Variants of an antibody Fv against the RelE/StbE replicon stabilization toxin

Target, RelE/StbE replicon stabilization toxin: MATYTIDFKASVEKDLRKVPKDRLPVILEKIEELAEVPLPSDSKKLSGAEHLYRVRVGDYRIIYEVVNKTNTVTIFYVRNRRSAYRGL

Starting heavy and light chains, each numbered sequentially: VH: QVQLVQSGAEVKKPGASVKVSCKASGYTFTDHDIHWVRQAPGQGLEWMGYIKPNSGSASYHQNFKDRVTMTRDTSISTAYMELSRLRSDDTAVYYCARWGDSSLLRMVFAIWGQGTTVTVSS VL: DIVMSQSPSSLSASVGDRVTITCKSSQSSNISIFLETTLAWYQQKPGKSPKLLIYWADTLASGVPDRFSGSGSGTDFTLTISSLQPEDFATYYCQQAPMPSTFGQGTKLEIK

Backbone model:
């Protein structure tokens, strides 16, 4: 399958800077894996939020959109599980 | 002690294939991906791809995907890289490599095999 | 693919000199922490495997002397050796990690 482009919402920099130093590499690795497999077996479509999916990395959730027409994965949020779905 | 020990030097003719082995010891083989990196004489390091030993799934750099196959045998903790349709510009040292053990050393190659020289000549 | 551009490609220096090697990433991303977290430096001597020196752009690997330092942000990174020792004459590579993992073309540091 073709490799997807990974885009980020501007607020994701702030989200990532809040992640503890020892968790950040695993989260970034998972984000990069979405370029090859945008909907891995552990992904879940979010009900009540159009076109958003999430994957889990420890206590964190990566919330993202997949657009097959443009082969693009857009990262919307990286959040701790306790606040992951706020405003969704 | 974590080690990656590679197979010995190979001399091949153009059009042949070569299969390089990388035997892991000192850790649980299926816990870490094995990456392959080559270096032509006098040249820089070129990442080729990796294999996930637990699933056998591999991912290849675009420049190699038509000619490279990465496999493993979990019963002997060994990864393999096979390059087919060899050309003279495939002459290089081929390394296997692994990320470090700590969460801080993810995404960096802290552990390298000793390298395998493959010479392709007519 | 990301292109990692190192400068200079080669350098002659004497023991005791201060040396700076630069690395630029072609990746244009609004997420600078991603580039910083994935940037590493390696040392390689002839006939030997590469050795990790620096990860996370500025963090020394275990056992690396403190005359080595890394810095940088965004797409621009540097490796500095504050006072060259005889064992520091080698080739140095920057690397941005994975998928694809990309190395700079190398900087050869030679004795003057």
């Amino acid at each position: 399958m073709a490799t997807y482009t990974i885009d980020f919402k501007a607020s994701v920099e702030k989200d990532l800077r809040k992640v503890p130093k020892d968790r950040l590499p695993v989260i970034l690795e998972k984000i990069e894996e979405l370029a090859e497999v945008p909907l891995p077996s552990d992904s879940k479509k979010l009900s009540g939020a159009e076109h958003l999916y999430r994957v889990r990395v420890g206590d964190y959730r990566i919330i993202y959109e997949v657009v097959n027409k443009t082969n693009t994965v857009t990262i919307f949020y990286v959040r701790n599980r306790r606040s992951a779905y706020r405003g969704l | 002690q974590v080690q990656l020990v590679q197979s010995g030097a190979e001399v091949k003719k153009p059009g042949a294939s070569v299969k390089v082995s990388c035997k892991a010891s000192g850790y649980t083989f299926t816990d870490h991906d094995i990456h392959w990196v080559r270096q032509a004489p006098g040249q820089g390091l070129e990442w080729m791809g990796y294999i996930k030993p637990n699933s056998g799934s591999a991912s290849y750099h675009q420049n190699f995907k038509d000619r490279v196959t990465m496999t493993r045998d979990t019963s002997i903790s060994t990864a393999y890289m096979e390059l087919s349709r060899l050309r003279s510009d495939d002459t290089a040292v081929y390394y296997c490599a692994r990320w470090g053990d700590s969460s801080l050393l993810r995404m960096v190659f802290a552990i390298w095999g000793q390298g395998t020289t493959v010479t392709v000549s007519s | 693919d990301i292109v990692m551009s190192q400068s200079p490609s080669s350098l002659s220096a004497s023991v005791g000199d201060r040396v700076t090697i630069t690395c630029k990433s072609s990746q244009s991303s609004n997420i600078s922490i991603f580039l910083e977290t994935t940037l590493a430096w390696y040392q390689q001597k002839p006939g030997k495997s590469p050795k990790l020196l620096i990860y996370w752009a500025d963090t020394l690997a275990s056992g690396v002397p403190d005359r080595f330092s890394g810095s940088g942000s965004g797409t621009d990174f540097t490796l500095t050796i504050s006072s060259l020792q005889p064992e520091d004459f080698a080739t140095y590579y920057c690397q941005q990690a994975p998928m694809p993992s990309t190395f700079g073309q190398g900087t050869k540091l030679e004795i003057k």

All structures and binding changes described here were predicted by computation, not observed in experiments.

Design 1. The heavy chain carried a swap of L to I at position 104, in CDR-H3. The predicted effect on binding was essentially null, and the starting design remained the reference. Heavy L104 had rested against target K21 and D22, whereas I104 reached only K21. Packing against D22 from this position therefore seemed to contribute little.

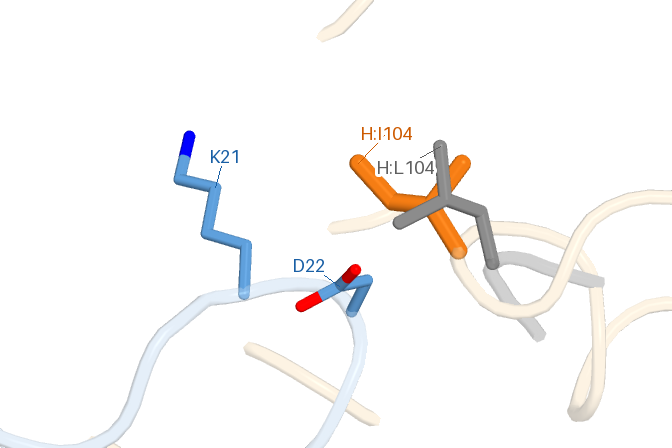
Heavy L to I at position 104, with the old side chain in gray, the new one in orange, and target K21 and D22 in blue. Dashes in these pictures mark polar contacts in a single prediction; a bond that most other predictions lack is treated as absent in the text.

Design 2. Light F to Y at position 34, in CDR-L1, was predicted to be affinity-neutral and was not kept. Light F34 had packed against target L28 and E32. Y34 preserved both contacts, also reached target F8, and formed a hydrogen bond with E32. The new bond may only have repaid the cost of removing water from the added hydroxyl group.

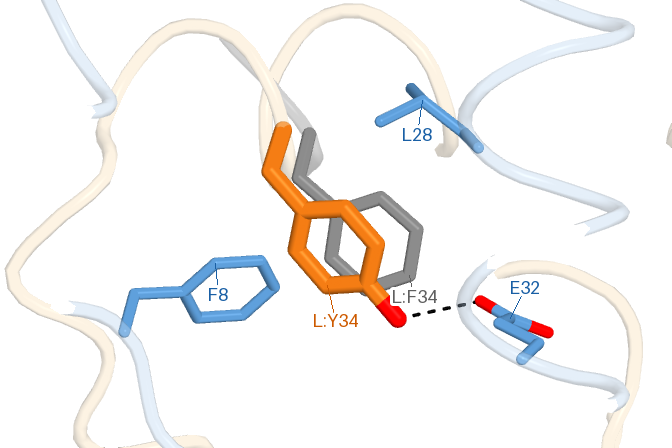
Light F to Y at position 34, beside target F8, L28 and E32.

Design 3. With light M to K at position 99, in CDR-L3, the modelled interface bound about as well as before, and the reference stood. Light M99 had only grazed target E32 and E36, while K99 formed a salt bridge with target E29. A positive charge complemented this acidic surface, but ion pairs compete with hydration, which may explain the lack of a net gain.

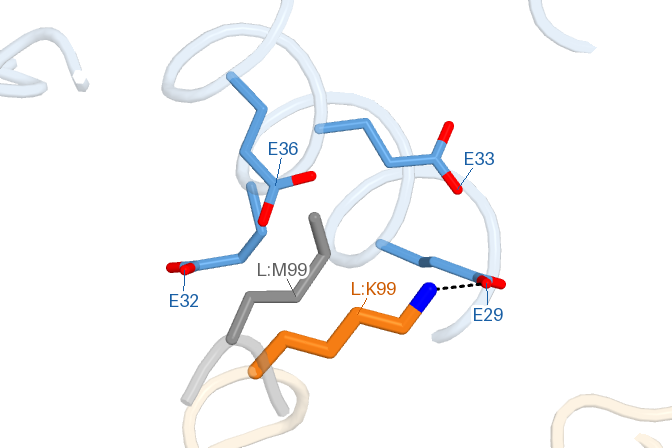
Light M to K at position 99, with target E29, E32, E33 and E36.

Design 4. Light I to W at position 33, in CDR-L1, had a strongly unfavorable predicted effect on binding and was discarded. Light I33 had nestled among target E13, L16, R17 and L24, with its backbone hydrogen-bonded to E13. The variant could not be placed reliably on the target, so its contacts were unknown. The indole ring was plausibly too large for the space that isoleucine filled.

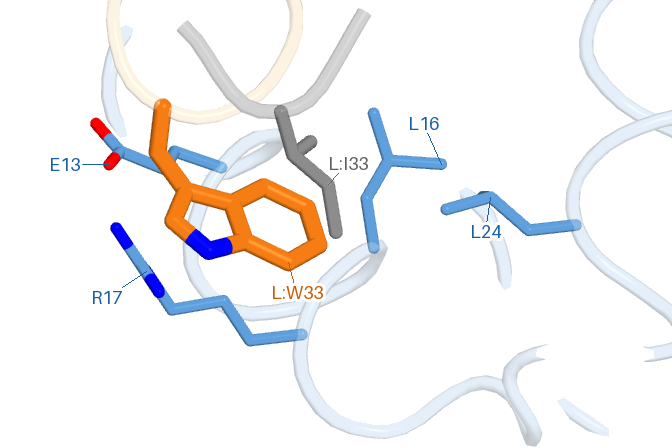
Light I to W at position 33, with target E13, L16, R17 and L24.

Design 5. Light S to V at position 29, in CDR-L1, was computed to be sharply affinity-reducing and was dropped. Light S29 had made no consistent contact with the target, and the variant gave no dependable bound structure, so contacts did not explain the loss. One possibility was that a β-branched side chain disturbed the shape of the loop.

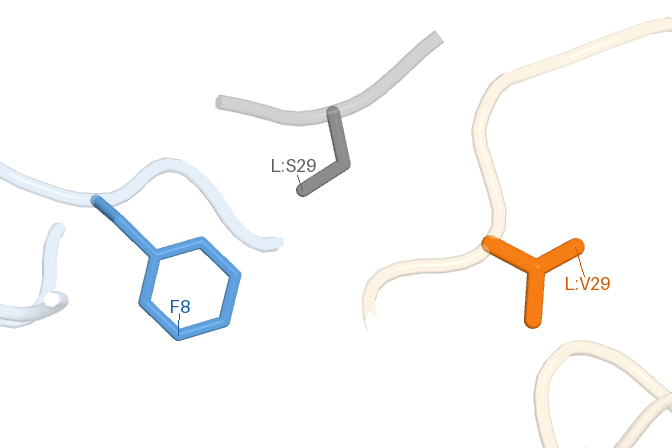
Light S to V at position 29, overlaid on the pose of the reference, with target F8.

Design 6. With light F to V at position 34, the Fv was predicted to bind better, and this design became the reference. Light V34 kept the contact with target L28 but gave up the one with E32. Two hydrogen bonds to the target backbone also disappeared, from heavy S103 to D22 and from light N30 to F8. These losses did not account for the gain, although a smaller side chain may have let the loop settle with less strain than either aromatic ring allowed.

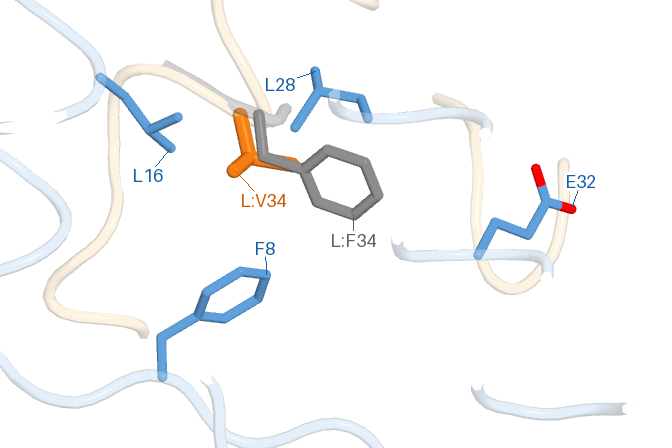
Light F to V at position 34, alongside target F8, L16, L28 and E32.

Design 7. The computed effect of light S to R at position 32, in CDR-L1, was unfavorable, and serine was retained. Light S32 had hydrogen-bonded to target E13 and R17, in addition to a backbone bond to E13. R32 kept only the backbone bond, while light I31 gained a contact with target A10. The short hydroxyl side chain probably suited this spot better than a long, positive one near target R17.

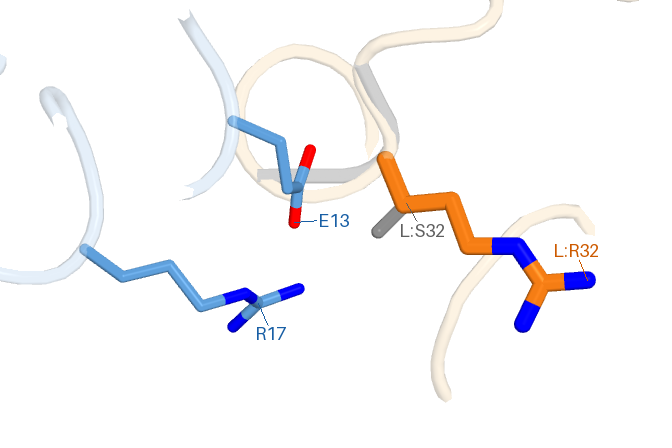
Light S to R at position 32, beside target E13 and R17.

Design 8. Light I to Q at position 33 was modelled as affinity-reducing and was not carried forward. Light Q33 kept the backbone bond and packing with target E13 but lost L16, R17 and L24. Light I31 picked up target L16, and light V34 reached both L16 and L24, yet light S32 lost its hydrogen bonds to the target. Together with design 4, this suggested a site suited to a nonpolar side chain of moderate size.

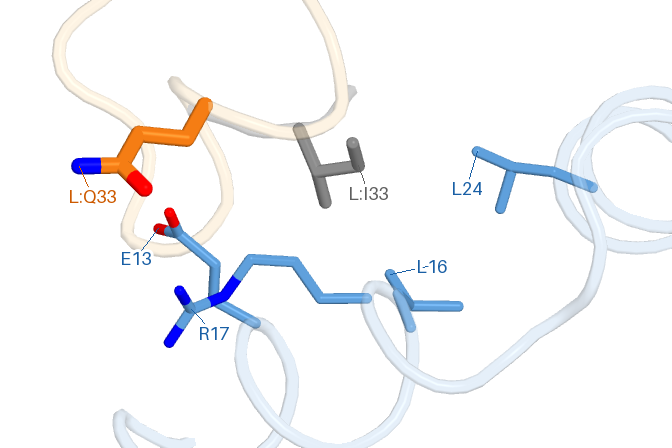
Light I to Q at position 33, with target E13, L16, R17 and L24.

Design 9. For light W to L at position 56, in CDR-L2, predicted binding was little different, and the reference was unchanged. Light W56 had covered target K21 and P25, whereas L56 touched only K21. Light D58 gained a salt bridge with target K21, and heavy S103 regained its bond to the backbone of target D22. Heavy D33 no longer lay near the like charge of target E29, but heavy K52 lost its salt bridge with target E33. These changes appeared to cancel out.

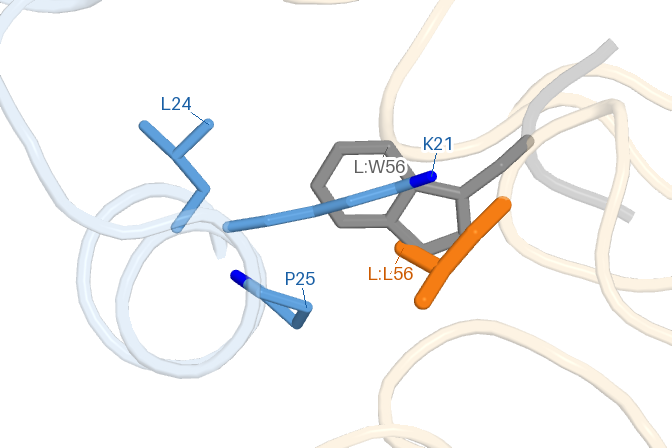
Light W to L at position 56, alongside target K21, L24 and P25.

Design 10. Swapping light T to Y at position 37, in CDR-L1, had an unfavorable effect on modelled binding, so threonine stayed. Both residues lay against target L28. Light I31 and V34 gained contacts with target A10 and F8, respectively, but the salt bridge between heavy K52 and target E33 was lost. That bridge had also broken in design 9 without a net penalty, so the cause was uncertain. The bulky ring may have shifted the Fv on the target.

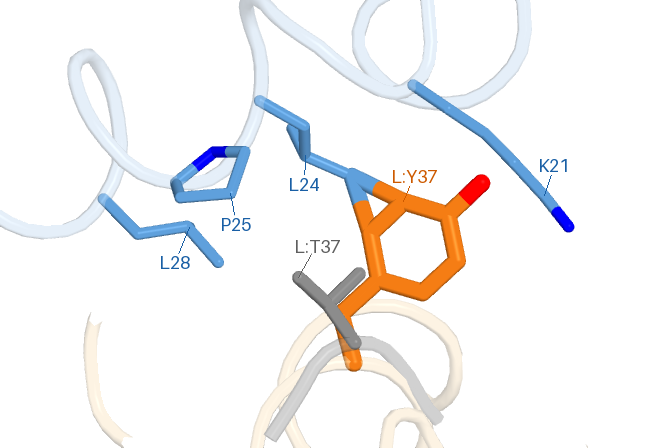
Light T to Y at position 37, with target K21, L24, P25 and L28.

Design 11. Light E to I at position 36, in CDR-L1, was predicted to reduce affinity and was set aside. Light E36 had formed a salt bridge with target R17, whereas I36 made no lasting contact. Light I33 also lost both its backbone bond and its packing with target E13. The penalty may thus have come from isoleucine unsettling the loop, and could not be assigned simply to the missing charge.

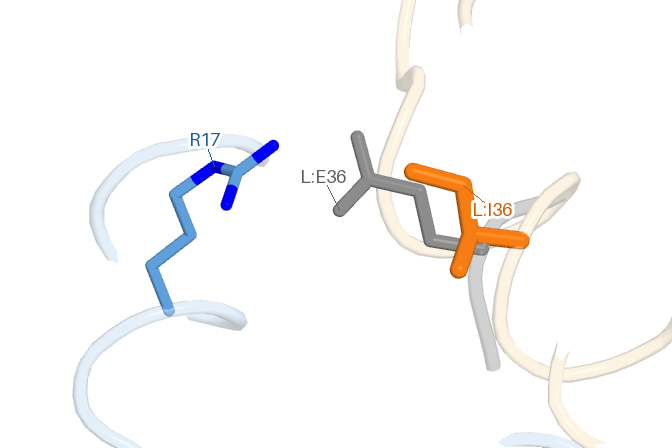
Light E to I at position 36, shown with target R17.

Design 12. With light P to F at position 98, in CDR-L3, the modelled interface bound far better, and the swap joined light V34 in the reference. Light P98 had touched only target E32, while F98 packed against F8, L28, I31 and E32. The backbone of light M99 gained a hydrogen bond to target E32, and heavy M107 lost contact with target E29. The ring most likely helped by covering a hydrophobic patch that proline could not reach.

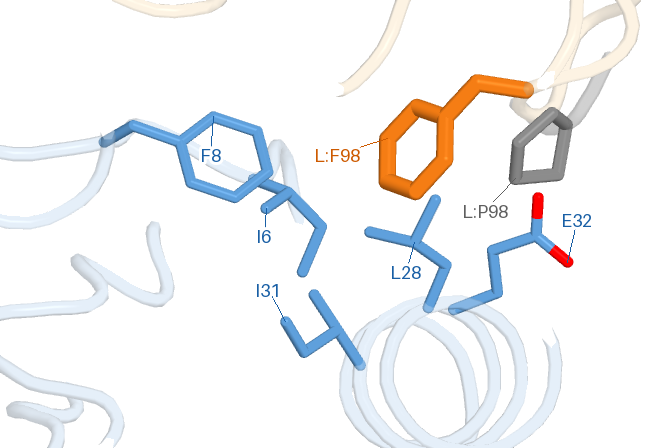
Light P to F at position 98, with target I6, F8, L28, I31 and E32.

Design 13. Light M to L at position 99 had a negligible effect on computed binding and was not adopted. Both residues packed against target E32 and hydrogen-bonded to it through the backbone. A new hydrogen bond from heavy K65 to target T3 brought no evident benefit. As in design 3, the identity of this side chain seemed to matter little.

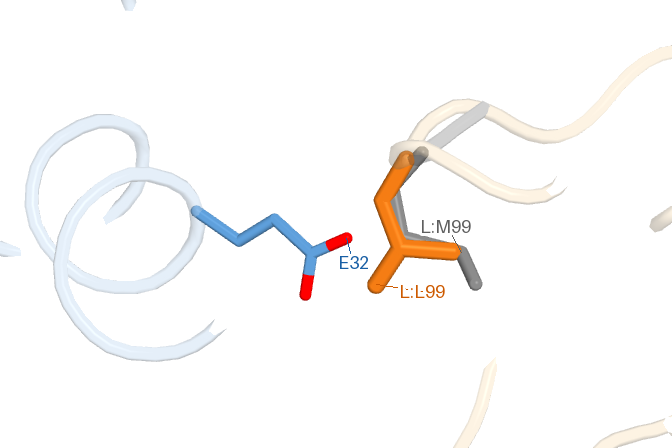
Light M to L at position 99, beside target E32.

Design 14. Light E to A at position 36 was modelled as affinity-neutral, and the reference kept glutamate. The salt bridge with target R17 vanished, and light I33 stopped packing against target E13 but retained its backbone bond. Light V34 and T37 gained contacts with target F8 and L24, respectively. The bridge thus appeared dispensable, pointing to loop disturbance as the problem in design 11, although the two swaps were made on different references.

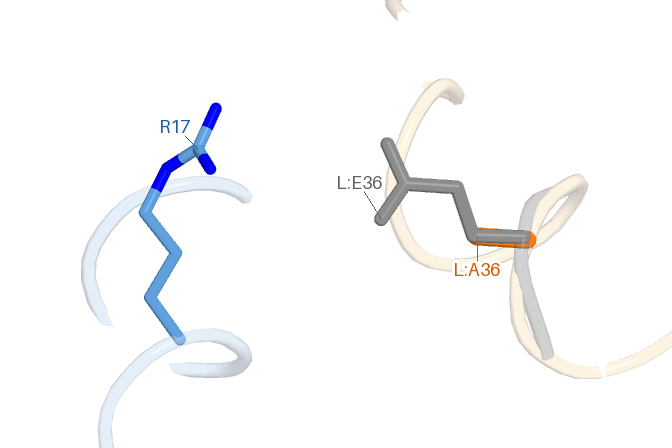
Light E to A at position 36, shown with target R17.

Design 15. With heavy W to R at position 99, in CDR-H3, the Fv was expected to bind better, and this design became the reference. Heavy W99 had hydrogen-bonded to target E29, whereas R99 formed a salt bridge with E32. Heavy R106 added packing against target E29, light V34 moved from target L28 to F8, and light T37 reached target L24. A positive charge facing the acidic side of this helix probably helped, though the repacking may also have contributed.

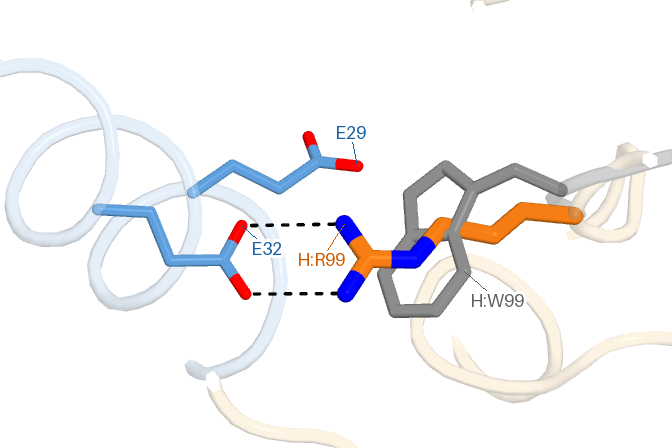
Heavy W to R at position 99, alongside target E29 and E32.

Design 16. The predicted effect of heavy S to Y at position 103, in CDR-H3, was close to null, and serine was kept. Both side chains lay against target D22, and heavy L104 lost its contact with target K21. The larger ring found no new partner, consistent with a tolerant edge of the interface.

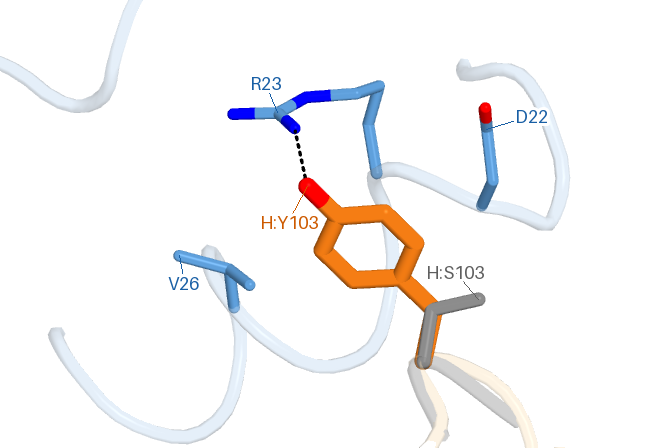
Heavy S to Y at position 103, with target D22, R23 and V26.

Design 15 was the best overall, with a confidently modelled interface and far better predicted binding than the start. It combined light F to V at position 34, light P to F at position 98 and heavy W to R at position 99.

Final sequences: VH: QVQLVQSGAEVKKPGASVKVSCKASGYTFTDHDIHWVRQAPGQGLEWMGYIKPNSGSASYHQNFKDRVTMTRDTSISTAYMELSRLRSDDTAVYYCARRGDSSLLRMVFAIWGQGTTVTVSS VL: DIVMSQSPSSLSASVGDRVTITCKSSQSSNISIVLETTLAWYQQKPGKSPKLLIYWADTLASGVPDRFSGSGSGTDFTLTISSLQPEDFATYYCQQAFMPSTFGQGTKLEIK

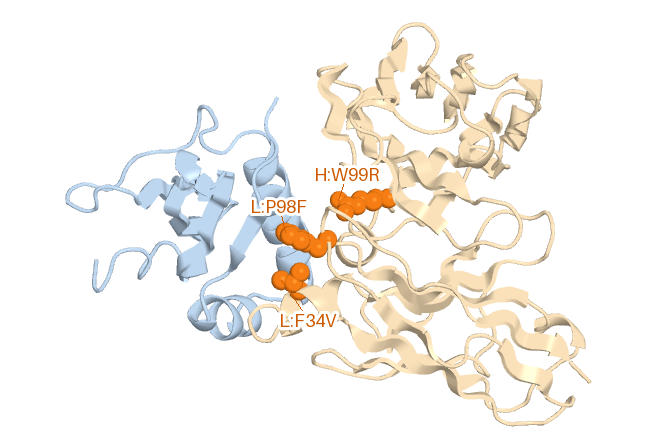
The final complex, with the target in pale blue, the Fv in pale orange and the side chains that differ from the start as orange spheres.

Overall, the predictions favored well-fitted nonpolar side chains on the target's hydrophobic surface and positive charges beside its acidic helix. The largest gain came from an aromatic ring at light position 98, which finally contacted target I6, F8, L28, I31 and E32. In light CDR-L1, the preferred residues were serine at 29, a hydrogen-bonding serine at 32, a medium aliphatic residue at 33, and compact side chains at 34 and 37. Heavy R99, R106 and K52 paired with target E32, E29 and E33, respectively, although only position 99 of these was varied.

The predictions disfavored added bulk at light 33 or 37, glutamine at light 33, arginine at light 32, and β-branched hydrophobic residues at light 29 or 36. Heavy 103 and 104 and light 56 and 99 tolerated the swaps tried. An extra hydrogen bond or salt bridge did not reliably improve predicted binding, whereas filling the hydrophobic patch while preserving the hold of CDR-L1 around target E13 was the most favored arrangement.